The binder covers a largely hydrophobic surface on CheW, a cyanobacterial member of a family of chemotaxis coupling proteins. This surface spans several strands, the neighboring loops and a helical stretch near the C-terminus, with polar side chains around its rim. A 64-residue minibinder lays two helices across it. Every structure and binding effect described here is computed, and none has been measured.

The target sequence is MNSAEIETRPGERYLKFYLAEQIPAILAMEYVQEVLMIPARRITPMPNMPECVVGLLNHRNRVLWVVDLAQILSLQPLDHNISQYNVILIQAQQMTLGLLVPEVNGVKYFTPDLVQSSKELVTSALIPFLHGCIVQEQELILVVNAEAILLAPALYRK

The starting binder is NKKFEYTEEDLKDFNEEEKKLVRRKEKILIEFYKESGYSEEEFKQVLDDFLLLMRLAIISDRKQ

Backbone model:
Amino acid sequence: MNSAEIETRPGERYLKFYLAEQIPAILAMEYVQEVLMIPARRITPMPNMPECVVGLLNHRNRVLWVVDLAQILSLQPLDHNISQYNVILIQAQQMTLGLLVPEVNGVKYFTPDLVQSSKELVTSALIPFLHGCIVQEQELILVVNAEAILLAPALYRK
Amino acid sequence: NKKFEYTEEDLKDFNEEEKKLVRRKEKILIEFYKESGYSEEEFKQVLDDFLLLMRLAIISDRKQ
Repeated sequence: MNSAEIETRPGERYLKFYLAEQIPAILAMEYVQEVLMIPARRITPMPNMPECVVGLLNHRNRVLWVVDLAQILSLQPLDHNISQYNVILIQAQQMTLGLLVPEVNGVKYFTPDLVQSSKELVTSALIPFLHGCIVQEQELILVVNAEAILLAPALYRK
Repeated sequence: NKKFEYTEEDLKDFNEEEKKLVRRKEKILIEFYKESGYSEEEFKQVLDDFLLLMRLAIISDRKQ
């Protein structure tokens, strides 16, 4: 067993992933039920839904709604030329929702003290969806609020 | 069949414009079901999850 592969630092567990244009983000692992890598064709598009609502995914005898997280955050949409999607299944407020993202990097540990206000670090459109940001190693990491994603107006408008 | 339509109780927390929106999406989802191959149980889950998602997003946006 290679112990160098085990993270033992103190802190809370987060799933690290990237949004469009290699913007790093994290989401508390307590909301993450599963991370999938699936062919894009496994997602069935729905007509006449808001643009961020990508469609439906059948997984483990359930049919789940799937959304483009970058579009909810007012960032560049996921590239449609990708043949495989990363889907982060989140659970909050008794709702399971699939979040499409370009890339998932695995579990990382951060202490809550590292999270600072996103005000003046990000655009105002992002602020309602973040717990804050972490500035570390020349990197600005978005700390995404899973519960806020479920409340996004983009899920029903347009 | 009764089946897949939201009841008035399901929609009670929406105003009239919001109900109109949700009913329009409901119709779209029911038409999709006819060609989908989903079981009744699977599609009921789709509708329940959709209603919950709309309720969370619409009501939260209204409070802003």

Each mutant is compared with the working design, the best one so far.

We begin with glutamate 42 to leucine in the binder's second helix, where Glu42 rests against the target's Val63. The predicted effect is favorable for binding. Leu42 touches the same valine, and a hydrocarbon side chain may suit that greasy neighbor, though the contacts change too little to explain much. Leu42 joins the working design.

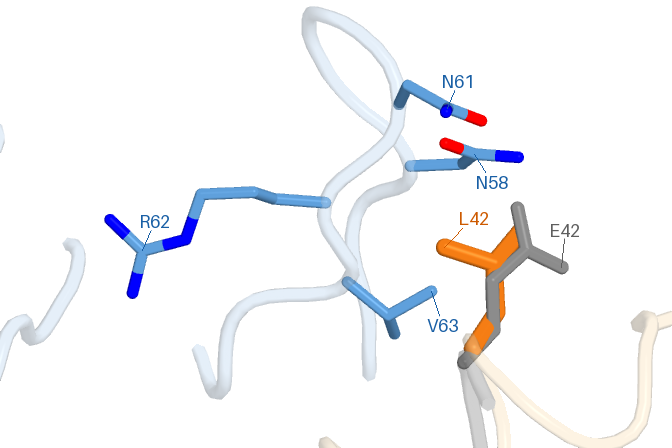
Glutamate 42 to leucine near the target's Arg62 and Val63, with the old side chain in gray, the new one in orange and target residues in blue. Here and below, any dashes link polar atoms that lie close in one sampled model; the text counts only contacts that most of the models share.

Farther along that helix, a mutant combines leucine 56 to phenylalanine, alanine 57 to threonine and isoleucine 58 to threonine. The binder's Leu56 lies against the target's Gln93 and Leu151, while Ala57 and Ile58 meet its Tyr156. When these mutations enter the working design, predicted binding is greatly weakened. No reliable bound arrangement emerges. Extra bulk and new hydroxyls may disrupt a hydrophobic patch, but no single mutation can be blamed.

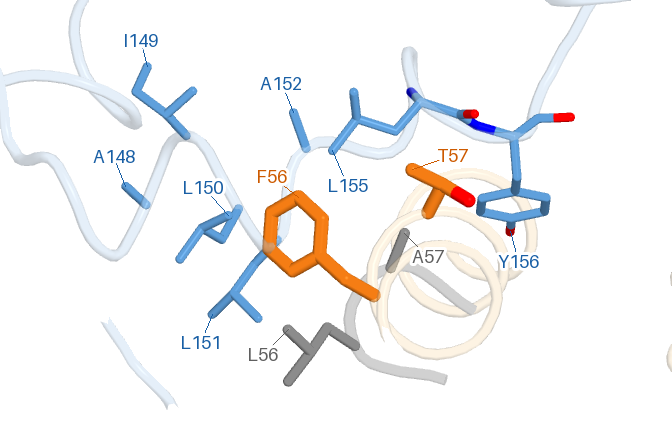
Leucine 56 to phenylalanine and alanine 57 to threonine, laid onto the earlier design's pose near the target's Leu151, Leu155 and Tyr156.

Consider leucine 53 to isoleucine, at a second-helix position touching the target's Met95 and Leu155. Modelled affinity is sharply lowered. Ile53 keeps both partners and adds Trp65, while the binder's Leu56 loses the target's Gln93. Isoleucine branches right beside the backbone, so it probably fits this helical site less comfortably despite its identical composition.

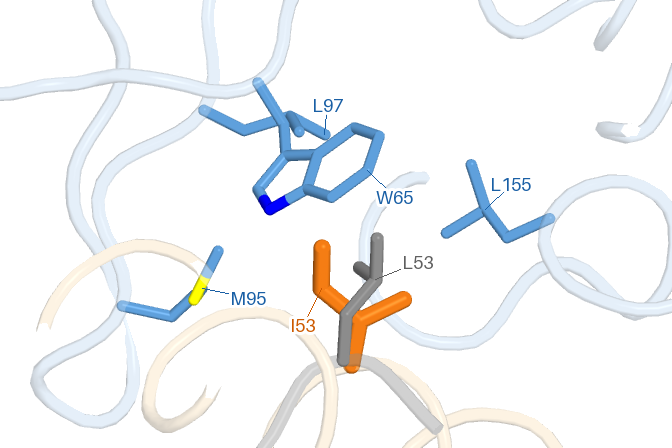
Leucine 53 to isoleucine among the target's Trp65, Met95, Leu97 and Leu155.

In the first helix comes isoleucine 28 to aspartate. Ile28 sits against Pro47 and Asn48 in a target loop. What this mutation does, basically, is boost predicted binding. Asp28 gives up the proline but hydrogen-bonds to Asn48, and the binder's Tyr38 picks up the target's Leu56. A polar partner seems to suit the asparagine, and Asp28 is carried forward.

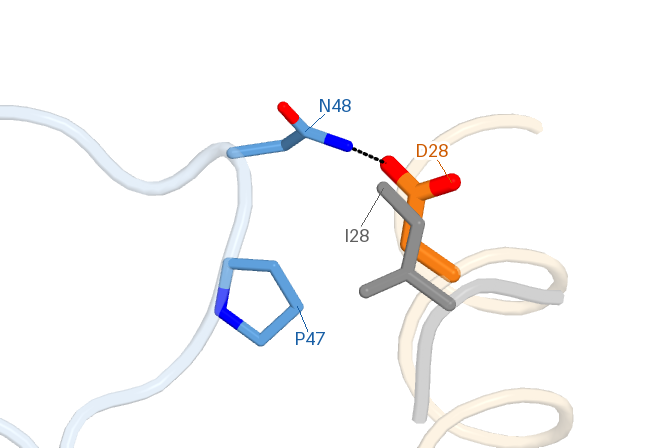
Isoleucine 28 to aspartate beside the target's Pro47 and Asn48.

Next are lysine 25 to glutamine, tyrosine 38 to valine and alanine 57 to valine. On the target, Lys25 hydrogen-bonds to the Asn48 backbone, Tyr38 reaches from the binder's loop to Leu56 and Val63, and Ala57 touches Leu155 and Tyr156. The way I read the prediction, this trio is a heavy loss for binding. Gln25 keeps the hydrogen bond, but Val38 reaches only Val63, and the binder shifts so that Val57 meets the target's Pro50 and Cys52. Either valine could plausibly upset the fit.

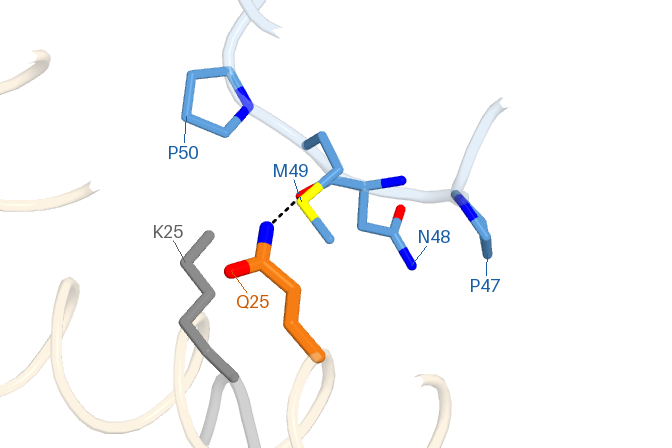
Lysine 25 to glutamine near the target's Pro47, Asn48, Met49 and Pro50.

Lysine 25 to arginine changes only that first-helix link to the target's Asn48 backbone. Its computed effect is roughly neutral for binding. Arg25 preserves the bond, adds one to the target's Tyr156 backbone and touches Met49 and Pro50. Meanwhile the binder's Tyr38 and Ala57 lose some packing, perhaps cancelling the benefit. Lys25 stays.

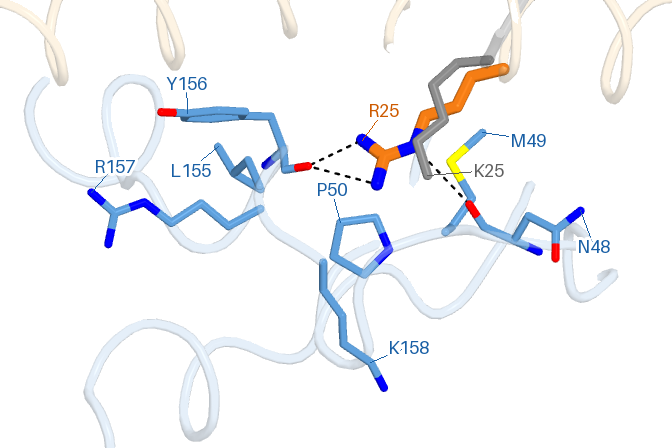
Lysine 25 to arginine near the target's Asn48, Met49, Pro50 and Tyr156.

Another first-helix mutant carries aspartate 28 to tyrosine, leucine 29 to methionine and phenylalanine 32 to methionine. Asp28 bonds to the target's Asn48, Leu29 contacts its Met46, Met49 and Trp65, and Phe32 covers its Thr44, Met46 and Leu56. With these introduced, binding is expected to be much weaker. Met29 keeps its partners, but Tyr28 lacks the hydrogen bond and Met32 retains only Met46. Losing both a polar link and a broad aromatic face is a likely cause.

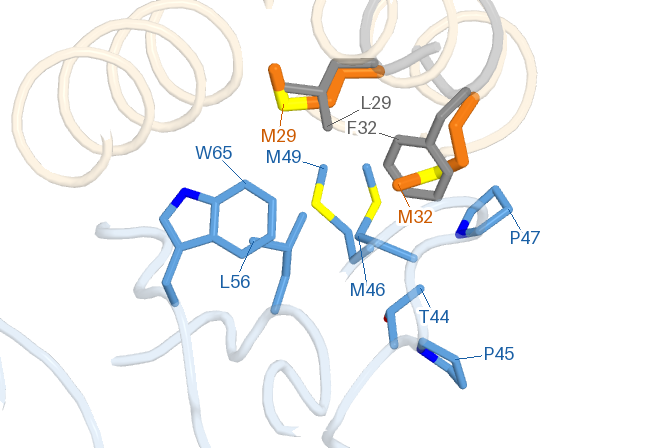
Leucine 29 to methionine and phenylalanine 32 to methionine near the target's Thr44, Met46, Met49, Leu56 and Trp65.

Now take leucine 53 to tyrosine, again at the site facing the target's Met95 and Leu155. Relative to the working design, predicted affinity falls steeply. Tyr53 adds contact with Tyr156 and a hydrogen bond to the Ala152 backbone. However, the binder's Val46 loses its backbone bond to the target's Trp65, and nearby packing loosens. The ring may lever the helix away. Together with isoleucine, it suggests that this site is particular about shape.

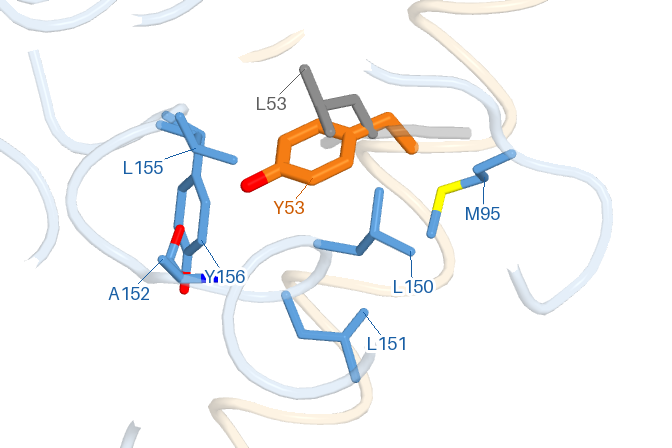
Leucine 53 to tyrosine near the target's Met95, Ala152, Leu155 and Tyr156.

One helical turn along is alanine 57 to proline, replacing the methyl group beside the target's Leu155 and Tyr156. In the model, what this does is reduce binding drastically. Pro57 keeps only Tyr156, and the binder's Leu53 also trades Leu155 for Tyr156. Proline cannot donate a backbone hydrogen bond, so it probably distorts the helix here.

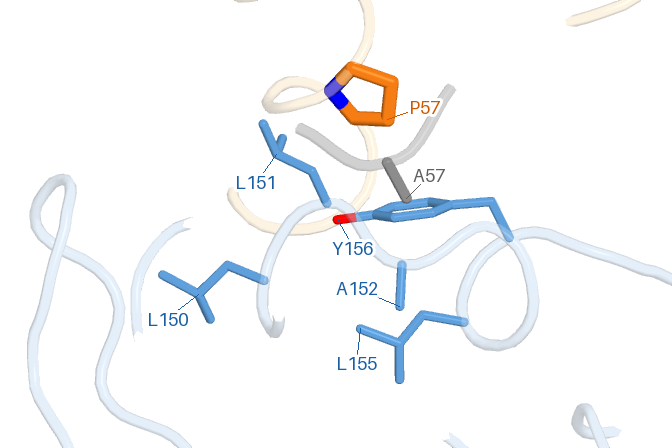
Alanine 57 to proline near the target's Leu151, Leu155 and Tyr156.

A second-helix mutant brings together glutamine 45 to lysine, leucine 52 to histidine and isoleucine 58 to leucine. Gln45 touches the target's Arg62 and bonds to its Val63 backbone, Leu52 meets its Gln94 and Met95, and Ile58 its Tyr156. As I see it, the prediction is a major loss for binding. Lys45 merely grazes Val63, His52 swaps Gln94 for a bond to the Gln93 backbone, and Leu58 holds on to Tyr156. The lost bond at position 45 is one suspect, though it is not tested alone here.

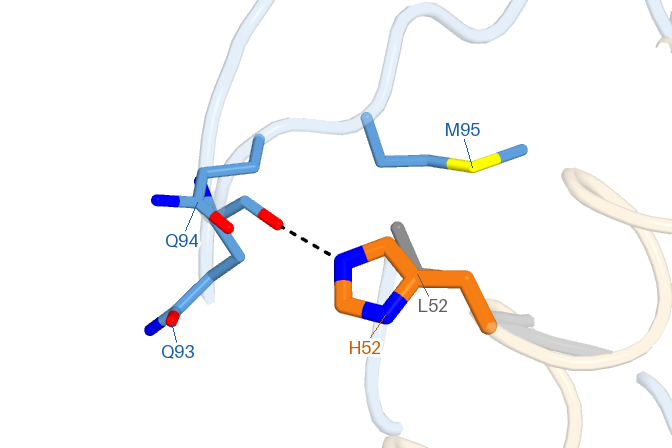
Leucine 52 to histidine beside the target's Gln93, Gln94 and Met95.

Leucine 42 to glutamate restores the starting residue where Leu42 now touches the target's Arg62 and Val63. The modelled effect on binding is about neutral. Glu42 retains Val63, while the binder's Gln45 loses its hydrogen bond. The contacts do not explain why leucine's earlier advantage fades, but the preference seems to depend on context. The working design keeps Leu42.

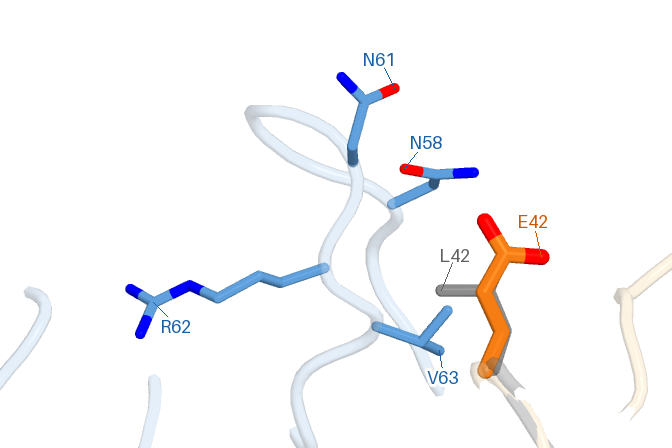
Leucine 42 to glutamate near the target's Asn58, Asn61, Arg62 and Val63.

Glutamine 45 to arginine replaces the neutral amide that lies against the target's Arg62 and bonds to its Val63 backbone. When it is introduced, computed binding weakens severely. Arg45 loses both interactions and puts a positive charge close to Arg62. Repulsion is the likely explanation, and it would fit the earlier lysine mutant too.

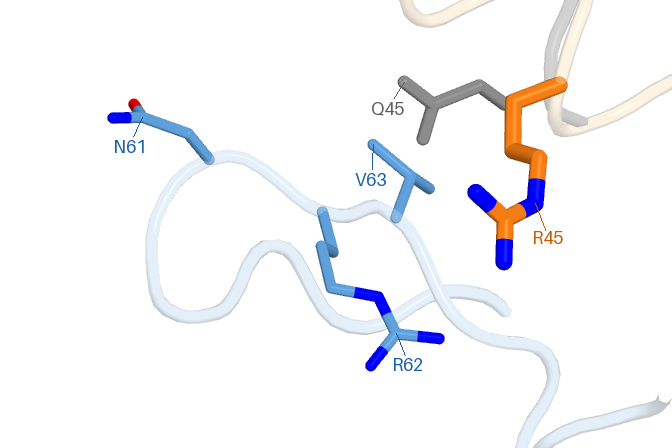
Glutamine 45 to arginine near the target's Asn61, Arg62 and Val63.

Consider lysine 25 to leucine, valine 46 to threonine and aspartate 49 to asparagine together. Lys25 bonds to the target's Asn48 backbone. Val46 nestles against the target's Leu56, Val63 and Trp65, while Asp49 forms a salt bridge with its Arg62 and touches Met95. Predicted affinity is far lower, and the model cannot place this mutant with confidence. Leucine's side chain cannot hydrogen-bond, threonine brings a hydroxyl into a greasy site and asparagine removes a charge, but their contributions cannot be separated.

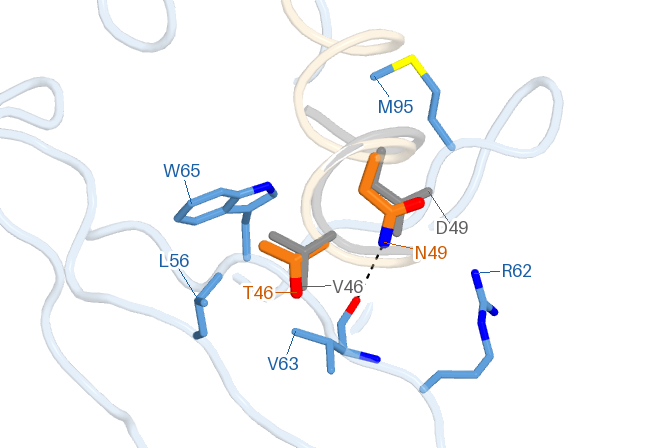
Valine 46 to threonine and aspartate 49 to asparagine near the target's Leu56, Arg62, Val63, Trp65 and Met95.

Valine 46 to alanine alters just that second-helix contact with the target's Leu56, Val63 and Trp65. What it is predicted to do is cut binding substantially. Ala46 keeps the backbone hydrogen bond to Trp65, but its side chain reaches only Val63. The site apparently needs valine's nonpolar bulk, and neither alanine nor threonine supplies it in full.

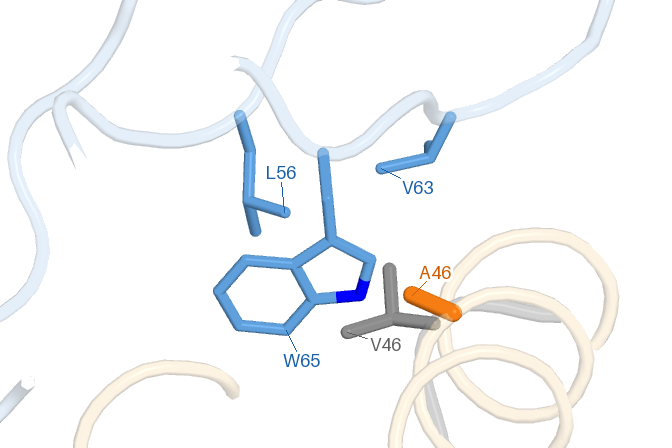
Valine 46 to alanine among the target's Leu56, Val63 and Trp65.

Then comes leucine 52 to phenylalanine, where Leu52 leans on the target's Gln94 and Met95. I read this as a large predicted loss for binding. Phe52 keeps both and adds Gln93, while the binder's Ala57 loses the target's Leu155. The contacts offer little explanation, although a rigid ring, here or in the histidine mutant, may nudge the helix out of place.

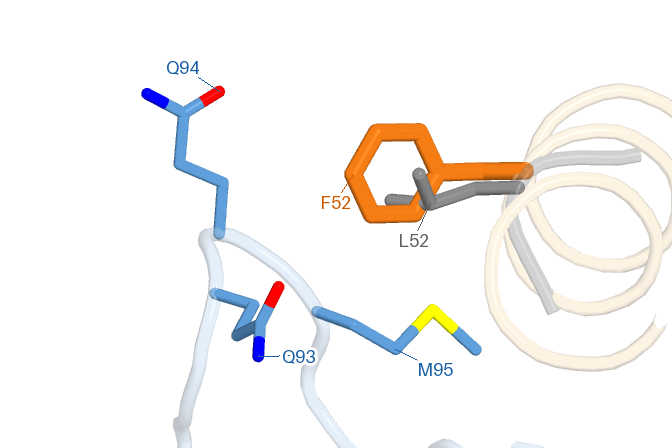
Leucine 52 to phenylalanine beside the target's Gln93, Gln94 and Met95.

Also in the second helix, a mutant combines leucine 42 to glutamate, leucine 47 to methionine and aspartate 49 to glycine. Leu42 touches the target's Arg62 and Val63, Leu47 has no consistent target partner, and Asp49 pairs with Arg62 and contacts Met95. The computed effect is favorable for binding. Glu42 keeps Val63, Met47 likewise finds no lasting partner, and Gly49 gives up the salt bridge and only brushes Trp65 and Met95. These contacts do not explain the gain. Glu42 alone was about neutral, which points toward position 47, position 49 or the combination. All three mutations are carried forward.

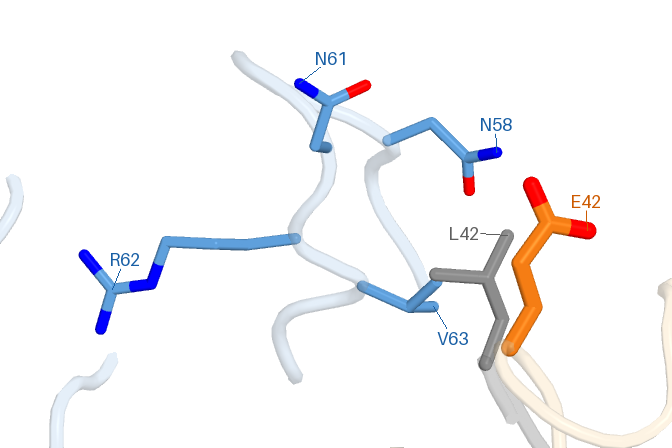
Leucine 42 to glutamate near the target's Asn58, Asn61, Arg62 and Val63.

Alanine 57 to arginine revisits the binder position beside the target's Leu155 and Tyr156. When it enters the working design, predicted binding is strongly weakened. Arg57 touches only Tyr156, the binder's Ile58 loses that tyrosine, and its Asp61 loses both the hydrogen bond to Tyr156 and contact with Pro153. Every replacement tried at position 57 is larger than alanine, so limited room is a plausible common cause.

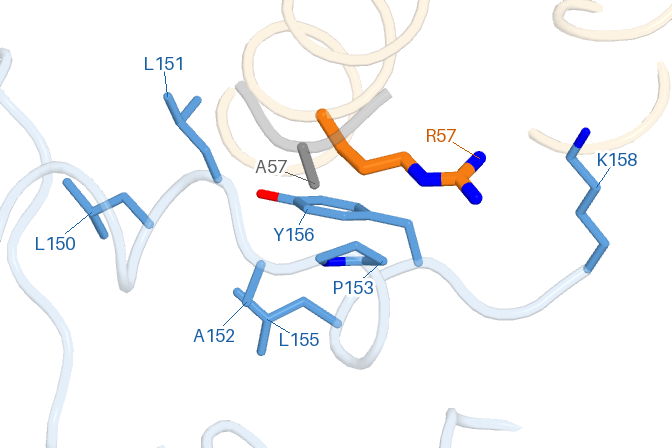
Alanine 57 to arginine near the target's Pro153, Leu155, Tyr156 and Lys158.

The best design overall therefore differs from the start by isoleucine 28 to aspartate, leucine 47 to methionine and aspartate 49 to glycine, with position 42 back at glutamate. It is predicted to bind far better than the starting binder, and its interface is modelled with confidence.

Its sequence is NKKFEYTEEDLKDFNEEEKKLVRRKEKDLIEFYKESGYSEEEFKQVMDGFLLLMRLAIISDRKQ

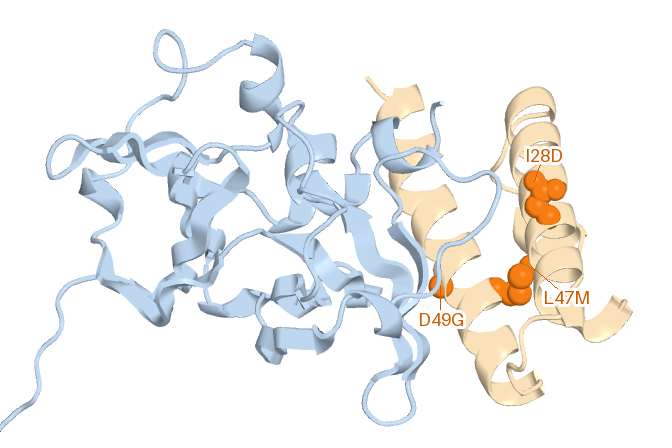
The whole final complex, with the target in pale blue, the binder in pale orange and side chains that differ from the start as orange spheres.

For this target, the predictions favor closely fitted hydrophobic side chains along the binder's second helix. Val46 fills the site formed by the target's Leu56, Val63 and Trp65, Leu52 and Leu53 cover its Met95, and little Ala57 sits against its Leu155 and Tyr156. The binder's Leu29, Phe32, Tyr38 and Phe50 extend this packing, though none is tested alone.

Around the rim, the predictions favor well-placed polar groups: Asp28 and either lysine or arginine at position 25 for the target's Asn48, and neutral Gln45 for its Val63 backbone. The binder's Asp61, never varied, engages the target's Tyr156 and Arg157. Position 42 accepts leucine or glutamate, and the salt bridge from position 49 appears dispensable in the final combination. The predictions argue against positive charge at binder position 45, shrinking position 46, rings at 52 or 53, branching beside the backbone at 53, and proline or extra bulk at 57.